A proline in an exposed loop was the most distinctive residue of this site, lying beside a largely helical surface of aromatic and charged side chains. The target was a DUF2218 domain-containing protein from Roseateles, and the binder was a 115-residue nanobody.

Target sequence: MFTAQSHISTERADAFLFKLCKHFGRKVPVQFDASQGEVQFDAGLCRMQSQDGRLLFTCSATDRDSALMLTRIIDGHMAMLMKQPDLSLDWQWGSTDSPAAAGAFVPR

Starting nanobody: QVQLVESGGGLVQAGGSLRLSCAASGFTSSIVNMAWYRQAPGKEREWVAAIYVFDGSTKYADSVKGRFTISRDNAKNTVYLQMNSLKPEDTAVYYCYVRSLRTYWGQGTQVTVSA

The predicted pose of the binder on its target:
């Protein structure tokens, strides 16, 4: 299991959570409420949580490339919402199956 | 091996049209989005348009809305930029952009719009 986590600080955290979950729910299974969301992509699972002006992302998959692809999907869609088309979030990798230790260089 | 090949640039008079193409090949992983950027002499590279593979949705920079259209041929992994009502300020090198596991850039194609 490969897990990556990131966040972004924004007063629009609740609105972005809603927009992302509604957008992804057009094509894949999504469950969400005002502060949490869970998106079942083909490549794996992405969870979102908004709290205190932060939007937290947790992506998990059974292989490294799938987990990395989930992070690229989130990066691309946040780039659109933030109007920063080349945006990539800073992802922290962690799990017992992670190919890199915390603080190691992670591909972008 | 990933390759992006742009084509369709050239010289055109103001008010004219051009259609840019970018053929993407060698991808072994899913594509998240494809886009066009441009860079005029002495200016920073700027985003022009993007298309998302997830649902086909498109976004445009304000300066090109209503004049430019981005589209994709799913069968060929080719992205297009139809540019209408061209203005001299559209003069730039246009770059194809693809987001997958990595970010990829094309070599660029020159568009020159004369008064």
């Amino acid at each position: 299991m490969f897990t990556a986590q990131s966040h972004i600080s924004t007063e629009r955290a609740d609105a972005f959570l809603f927009k992302l979950c509604k957008h992804f729910g057009r094509k894949v299974p999504v469950q969400f409420d005002a502060s949490q969301g869970e998106v079942q992509f083909d490549a794996g699972l992405c969870r979102m949580q908004s709290q205190d002006g932060r939007l937290l992302f947790t992506c998990s998959a059974t292989d490294r490339d799938s987990a990395l692809m989930l992070t690229r999907i989130i990066d691309g869609h946040m780039a659109m919402l933030m109007k920063q088309p080349d945006l990539s979030l800073d992802w922290q990798w962690g799990s017992t199956d992670s190919p890199a230790a915390a603080g190691a260089f992670v591909p972008r | 091996q990933v390759q992006l090949v742009e084509s369709g640039g050239g010289l055109v008079q103001a008010g004219g049209s051009l259609r840019l193409s970018c053929a993407a090949s060698g991808f072994t992983s899913s594509i998240v989005n494809m886009a066009w950027y441009r860079q005029a002499p002495g200016k920073e590279r700027e985003w022009v348009a993007a298309i998302y593979v997830f649902d086909g949705s498109t976004k445009y920079a304000d300066s090109v809305k209503g004049r430019f259209t981005i589209s994709r041929d799913n069968a060929k992994n080719t992205v297009y930029l139809q540019m209408n009502s061209l203005k001299p300020e559209d003069t730039a090198v246009y770059y194809c952009y693809v987001r997958s596991l990595r970010t990829y850039w094309g070599q660029g194609t020159q568009v020159t719009v004369s008064a």

Each mutant carried one substitution in the template, meaning the best design up to that point. All structures, and all verdicts on whether binding rose, fell or held steady, came from computation rather than experiment. Residues are numbered sequentially along each chain, not by an antibody scheme.

## Mutant 1: R99->L

R99->L, in CDR3, sharply reduced predicted binding. The arginine had lain against the target's D75 and G76 and hydrogen-bonded to the backbone of L87. Leucine is shorter and has no side-chain donor, which may explain why no reliable binding pose emerged.

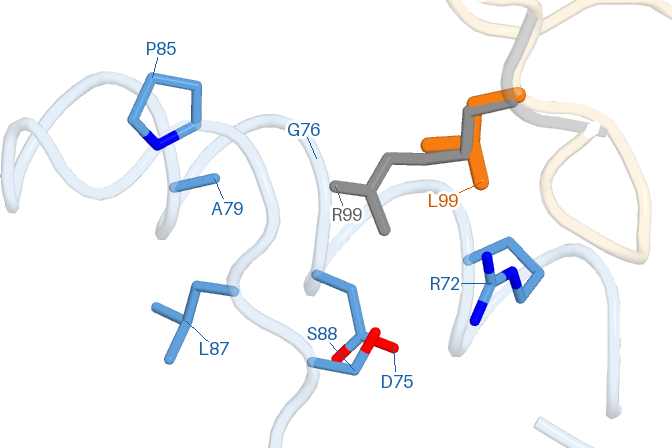
R99->L overlaid on the template pose near D75, G76 and L87, with the old side chain gray, the new one orange and target residues blue. Dashes in these pictures mark polar contacts in a single prediction; the text follows the consensus of the predictions, so the two can differ.

## Mutant 2: R99->S

With R99->S, the design ranked far worse and could not be placed confidently on the target. Serine can form hydrogen bonds, but probably could not reach across the target's D75 and G76 to L87. Polarity alone seemed insufficient.

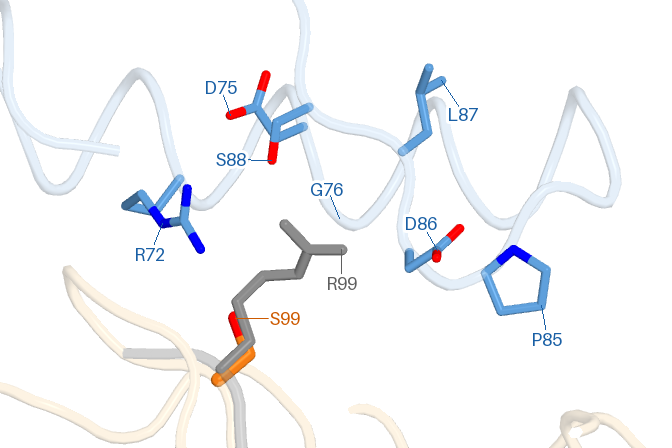
R99->S overlaid on the template pose near the target's D75, G76 and L87.

## Mutant 3: F54->Q

The CDR2 substitution F54->Q underperformed badly in silico. Phenylalanine had nestled among the target's F24, V28, F41 and K27, a mostly hydrophobic cluster. The mutant had no dependable pose, plausibly because a polar amide is costly to bury there.

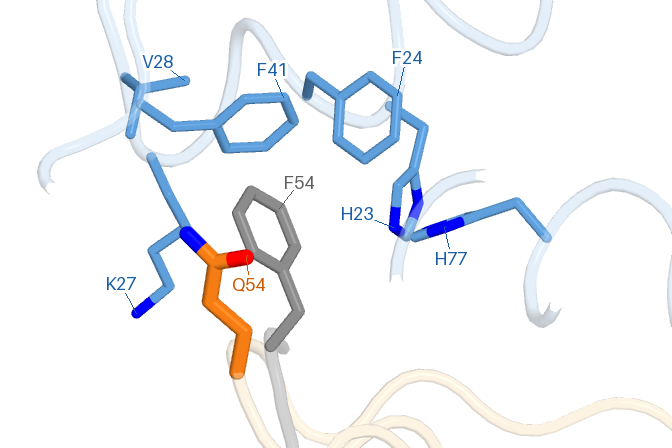
F54->Q beside the target's F24, K27, V28 and F41.

## Mutant 4: K59->R

Predicted binding fell steeply with K59->R, also in CDR2. Lysine had rested on the target's M80, whereas the arginine mutant's placement was uncertain. The charge was preserved, so the broader guanidinium group may have fitted poorly, though that contact hardly explains so large a loss.

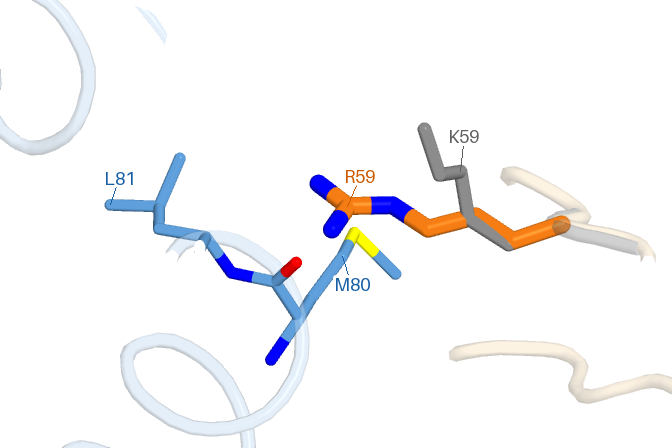
K59->R overlaid on the template pose near the target's M80 and L81.

## Mutant 5: T103->S

T103->S, in CDR3, improved predicted binding. Threonine had made no consistent contact, but serine hydrogen-bonded to the target's R72. The binder's Y37 also gained a hydrogen bond to the target's D86 backbone, and its R99 settled against R72. Dropping a methyl group perhaps gave the hydroxyl more freedom to find a partner. This mutant became the template.

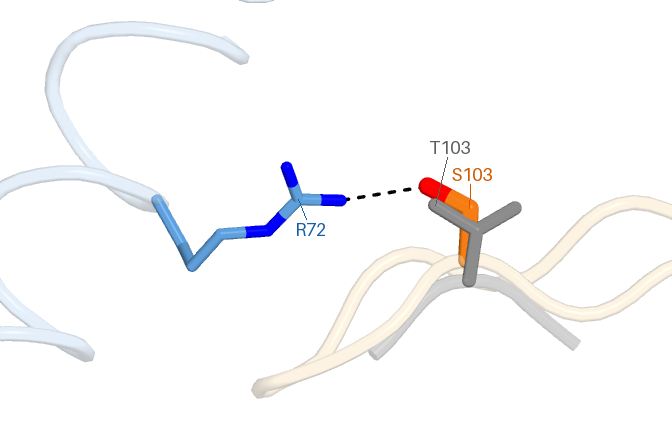
T103->S beside the target's R72.

## Mutant 6: L101->F

L101->F ranked far below the new template. This CDR3 leucine had touched the target's L68 and M69. Phenylalanine kept those contacts, reached D65 and made a hydrogen bond to R72 through its backbone, but the binder's Y52 lost its bond to the target's G76 backbone. The rigid ring may have shifted the fit, although the contacts do not account for the size of the drop.

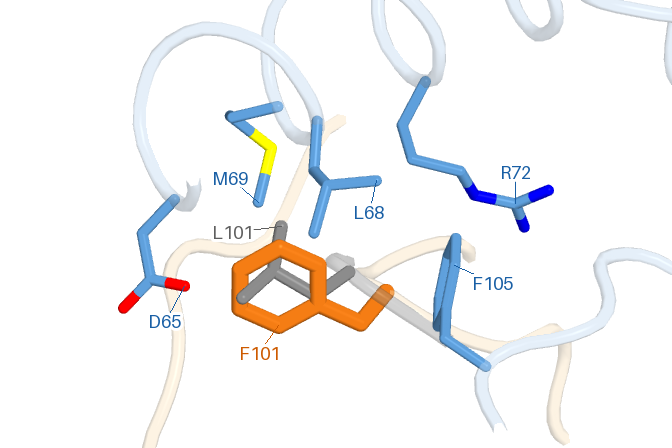
L101->F among the target's D65, L68, M69 and R72.

## Mutant 7: S30->I

In CDR1, S30->I greatly reduced predicted binding. Serine had only grazed the target's M69, and the isoleucine mutant yielded no trustworthy pose. So faint a contact offers little explanation, but a branched hydrophobic side chain may have disturbed the loop.

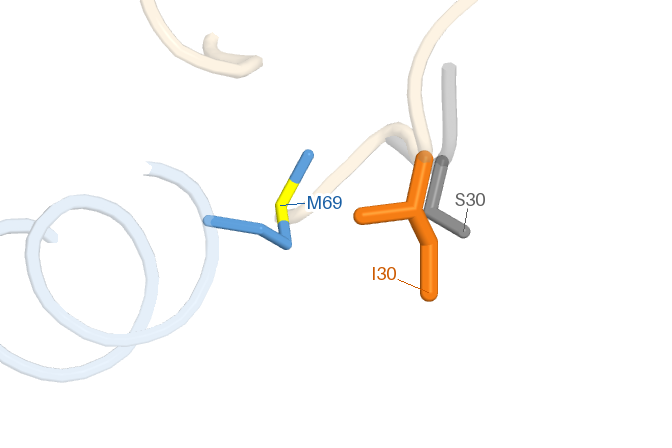
S30->I overlaid on the template pose near the target's M69.

## Mutant 8: Y52->R

The Y52->R mutant ranked much worse. This CDR2 tyrosine had covered the target's G76, H77 and M80 and hydrogen-bonded to the G76 backbone. With arginine, no convincing complex was found. A flexible, charged chain was presumably a poor replacement for a ring lying against histidine and methionine.

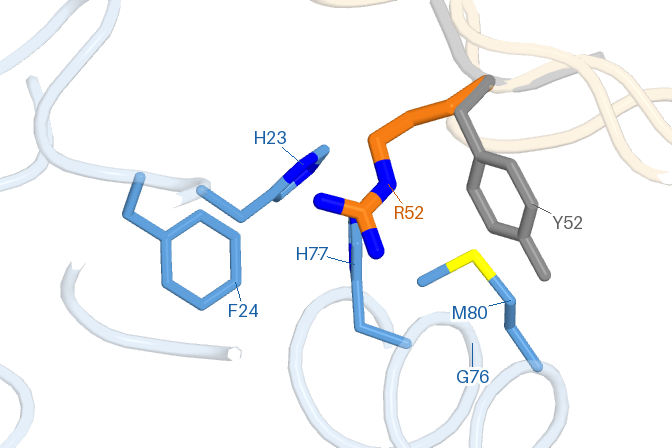
Y52->R overlaid on the template pose near the target's G76, H77 and M80.

## Mutant 9: D55->A

D55->A outperformed the template in silico. The CDR2 aspartate had formed a salt bridge with the target's R26 and leaned on K27, while alanine sat against H23 instead. The binder's R99 gained a hydrogen bond to the target's S88, although Y52 lost its hold on G76 and F54 its contact with K27.

An exposed salt bridge often barely repays the cost of stripping water from its charges, so giving this one up may have cheaply allowed a better overall fit. A55 joined S103 in the template.

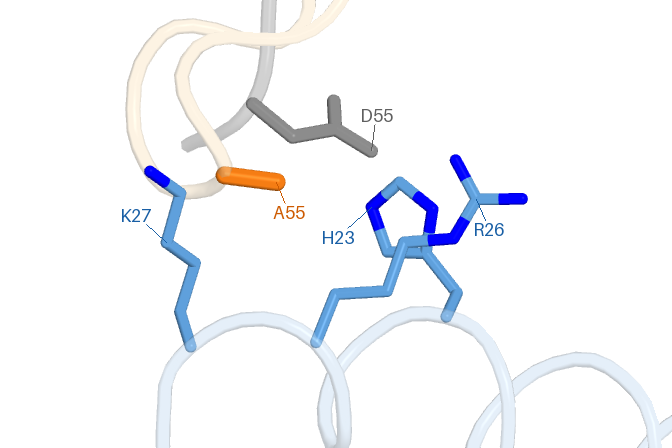
D55->A beside the target's H23, R26 and K27.

## Mutant 10: Y97->V

Predicted binding was heavily reduced by Y97->V, at the base of CDR3. Tyrosine had lain against the target's P85 and hydrogen-bonded to its backbone. Aromatic rings pair well with proline, and valine offers neither ring nor hydroxyl, a likely reason that the mutant found no settled pose.

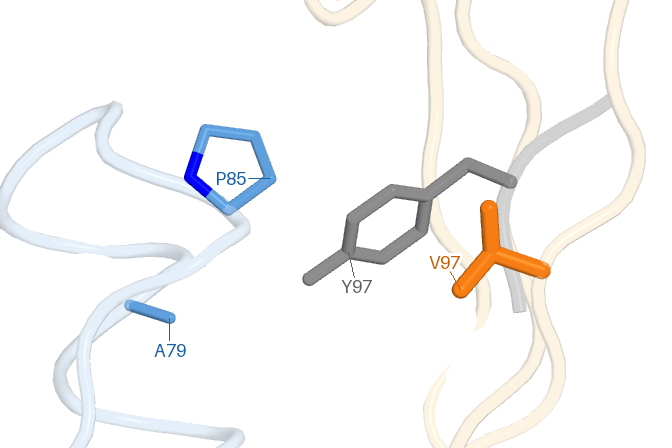
Y97->V near the target's A79 and P85.

## Mutant 11: L101->Q

L101->Q ranked better. By this stage the leucine lay against the target's R72 rather than L68 and M69. Glutamine kept that contact, and the binder's framework W47 gained one with the target's M80. A flexible, polar side chain may suit the arginine's surroundings better than either leucine or phenylalanine, though no new hydrogen bond appeared. Q101 was carried forward with A55 and S103.

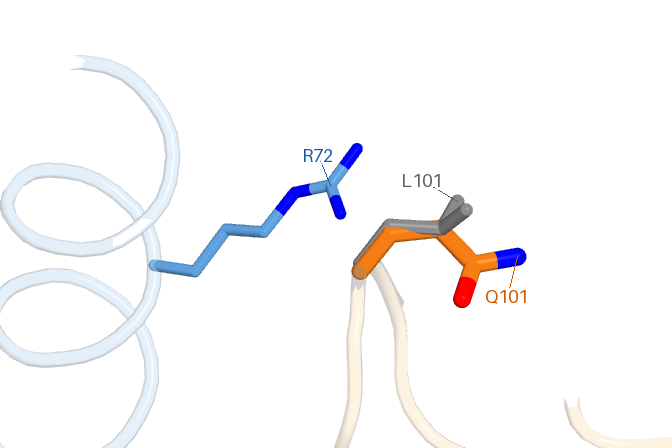
L101->Q beside the target's R72.

## Mutant 12: Y97->P

Y97->P underperformed by a wide margin, and its binding mode was unresolved. Like valine, proline could not supply tyrosine's aromatic face or its hydrogen bond to the target's P85. It may also have distorted the strand leading into CDR3.

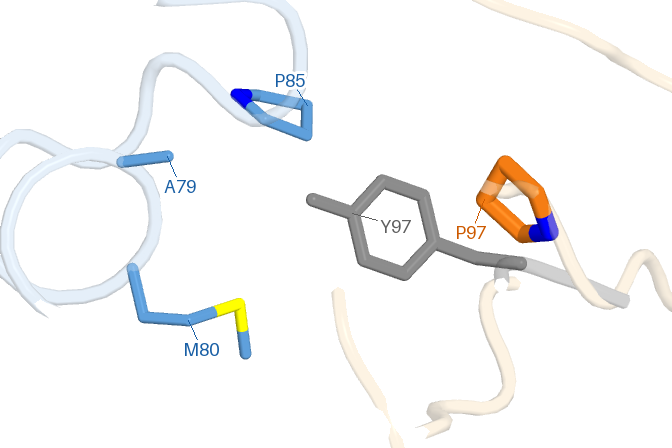
Y97->P overlaid on the template pose near the target's A79, M80 and P85.

## Mutant 13: R99->S

Retested in the updated template, R99->S again ranked far worse. Arginine now hydrogen-bonded to the target's S88 and to the backbones of P85 and L87, while still lying along D75 and G76. Serine was presumably too short to span this network, and no credible pose resulted.

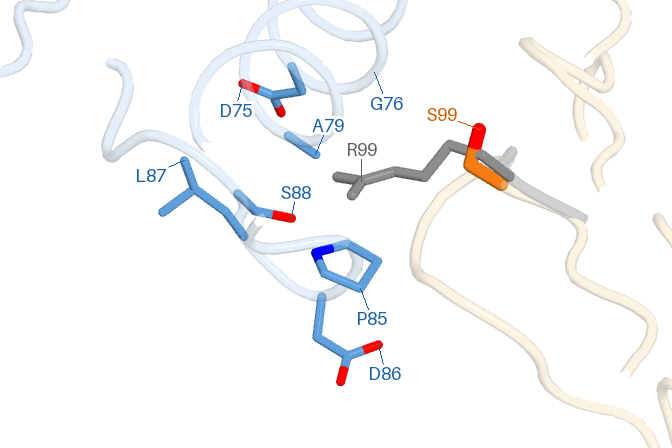
R99->S overlaid on the template pose near the target's D75, P85, L87 and S88.

## Mutant 14: R99->D

R99->D caused a large fall in predicted binding and left the pose in doubt. Aspartate cannot donate hydrogen bonds to backbone carbonyls as arginine can, and it would bring negative charge near the target's D75. Together with leucine and serine, it suggested that the position needed both reach and donor groups.

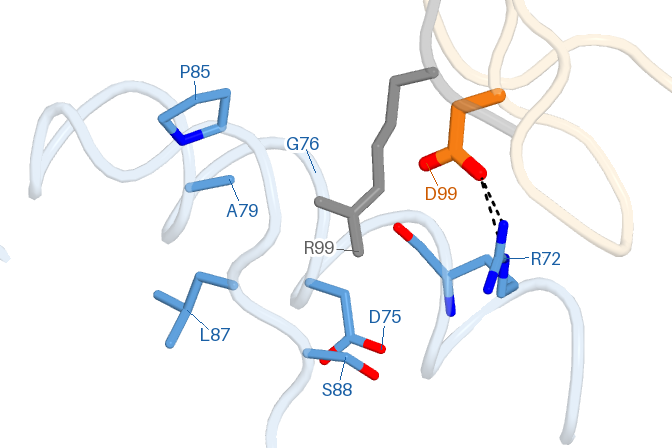
R99->D near the target's D75, G76, P85, L87 and S88.

## Mutant 15: V32->A

The CDR1 mutant V32->A ranked well below the template. Valine had pressed against the target's R72, but alanine scarcely reached it, and the nanobody adopted a different pose. Valine's bulk probably helped to seat the binder on this helix.

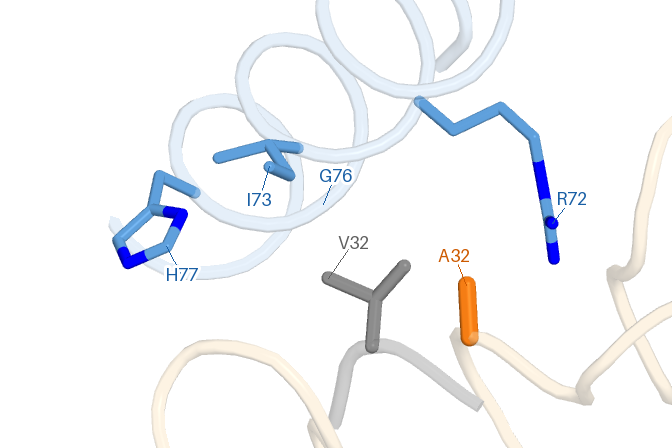
V32->A near the target's R72, I73 and G76.

## Mutant 16: S100->Y

With S100->Y in CDR3, predicted binding dropped severely and no pose could be assigned with confidence. Serine had merely brushed the target's R72, so lost contacts explain little. The large ring might have altered the loop that presents the binder's neighboring R99.

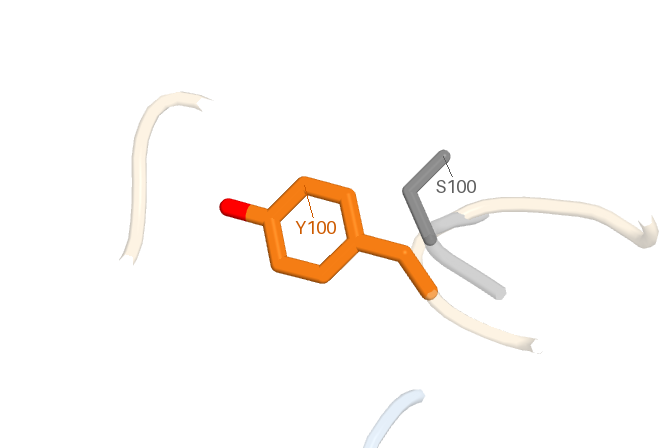
S100->Y, with no target residue close enough to be drawn.

## Mutant 17: V32->W

V32->W greatly underperformed in silico. Valine's contact with the target's R72 gave way to an uncertain placement, perhaps because tryptophan was too large to fit against the helix. With alanine also disfavored, the position appeared to call for an intermediate size.

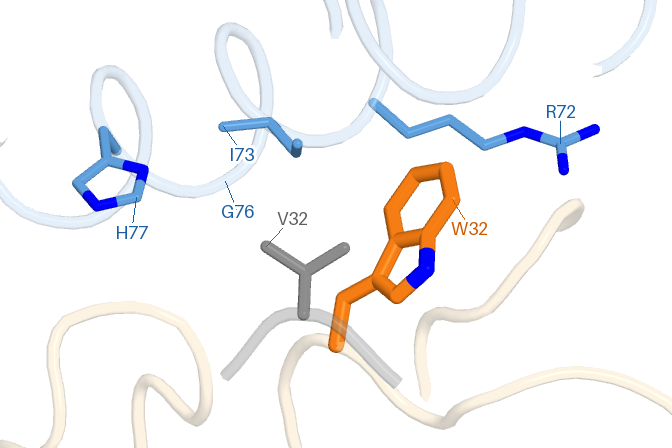
V32->W near the target's R72, I73, G76 and H77.

## Mutant 18: S29->Y

S29->Y, in CDR1, ranked much worse. Serine had hydrogen-bonded to the target's R72, and the mutant gave no reliable complex. Tyrosine also has a hydroxyl, but carries it much farther from the backbone, where it probably could not make the same bond.

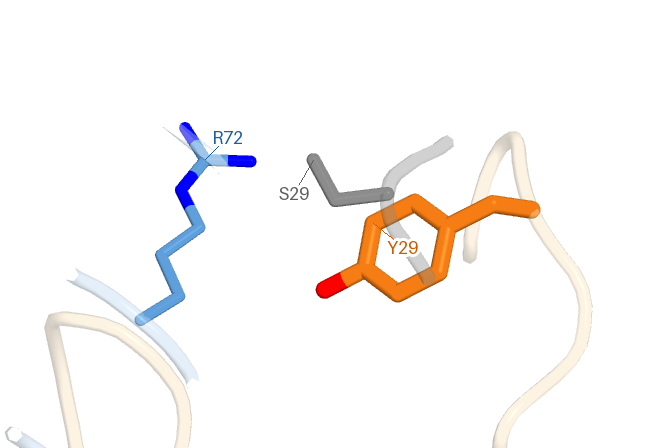
S29->Y overlaid on the template pose near the target's R72.

## The resulting design

The best design was mutant 11, combining D55->A, L101->Q and T103->S. It ranked far better than the starting nanobody, and its interface was predicted with confidence.

Final nanobody: QVQLVESGGGLVQAGGSLRLSCAASGFTSSIVNMAWYRQAPGKEREWVAAIYVFAGSTKYADSVKGRFTISRDNAKNTVYLQMNSLKPEDTAVYYCYVRSQRSYWGQGTQVTVSA

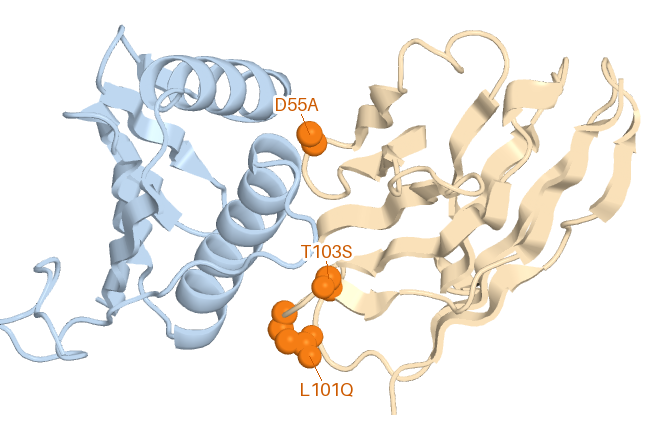
The final complex, with the target pale blue, the binder pale orange and side chains that differ from the start as orange spheres.

## What the predictions favored

At the target's loop, the predictions favored aromatic residues around P85, supplied by the binder's Y97 and framework Y37 and W105, with Y97 also bonding to the backbone. They favored a long, positively charged donor at binder position 99 to cross D75 and G76 and reach P85, L87 and S88. A small hydroxyl suited position 103, whose partner in the final model was the target's D86 rather than R72.

On the hydrophobic surface, the modelled interface relied on the binder's F54 against the target's F24, V28, F41 and I73, and on Y52 against H23, H77 and M80. Alanine at binder position 55 was preferred to a salt-bridging aspartate. Around the target's R72, the preferred binder residues were modest in size: serine at 29, valine at 32 and glutamine at 101.

The predictions argued against replacing the binder's Y52, F54, Y97 or R99, shrinking V32, exchanging K59 for arginine, or adding bulk at positions 29, 30, 32, 100 and 101. They favored keeping the aromatic and arginine anchors while making smaller or more polar substitutions at their margins.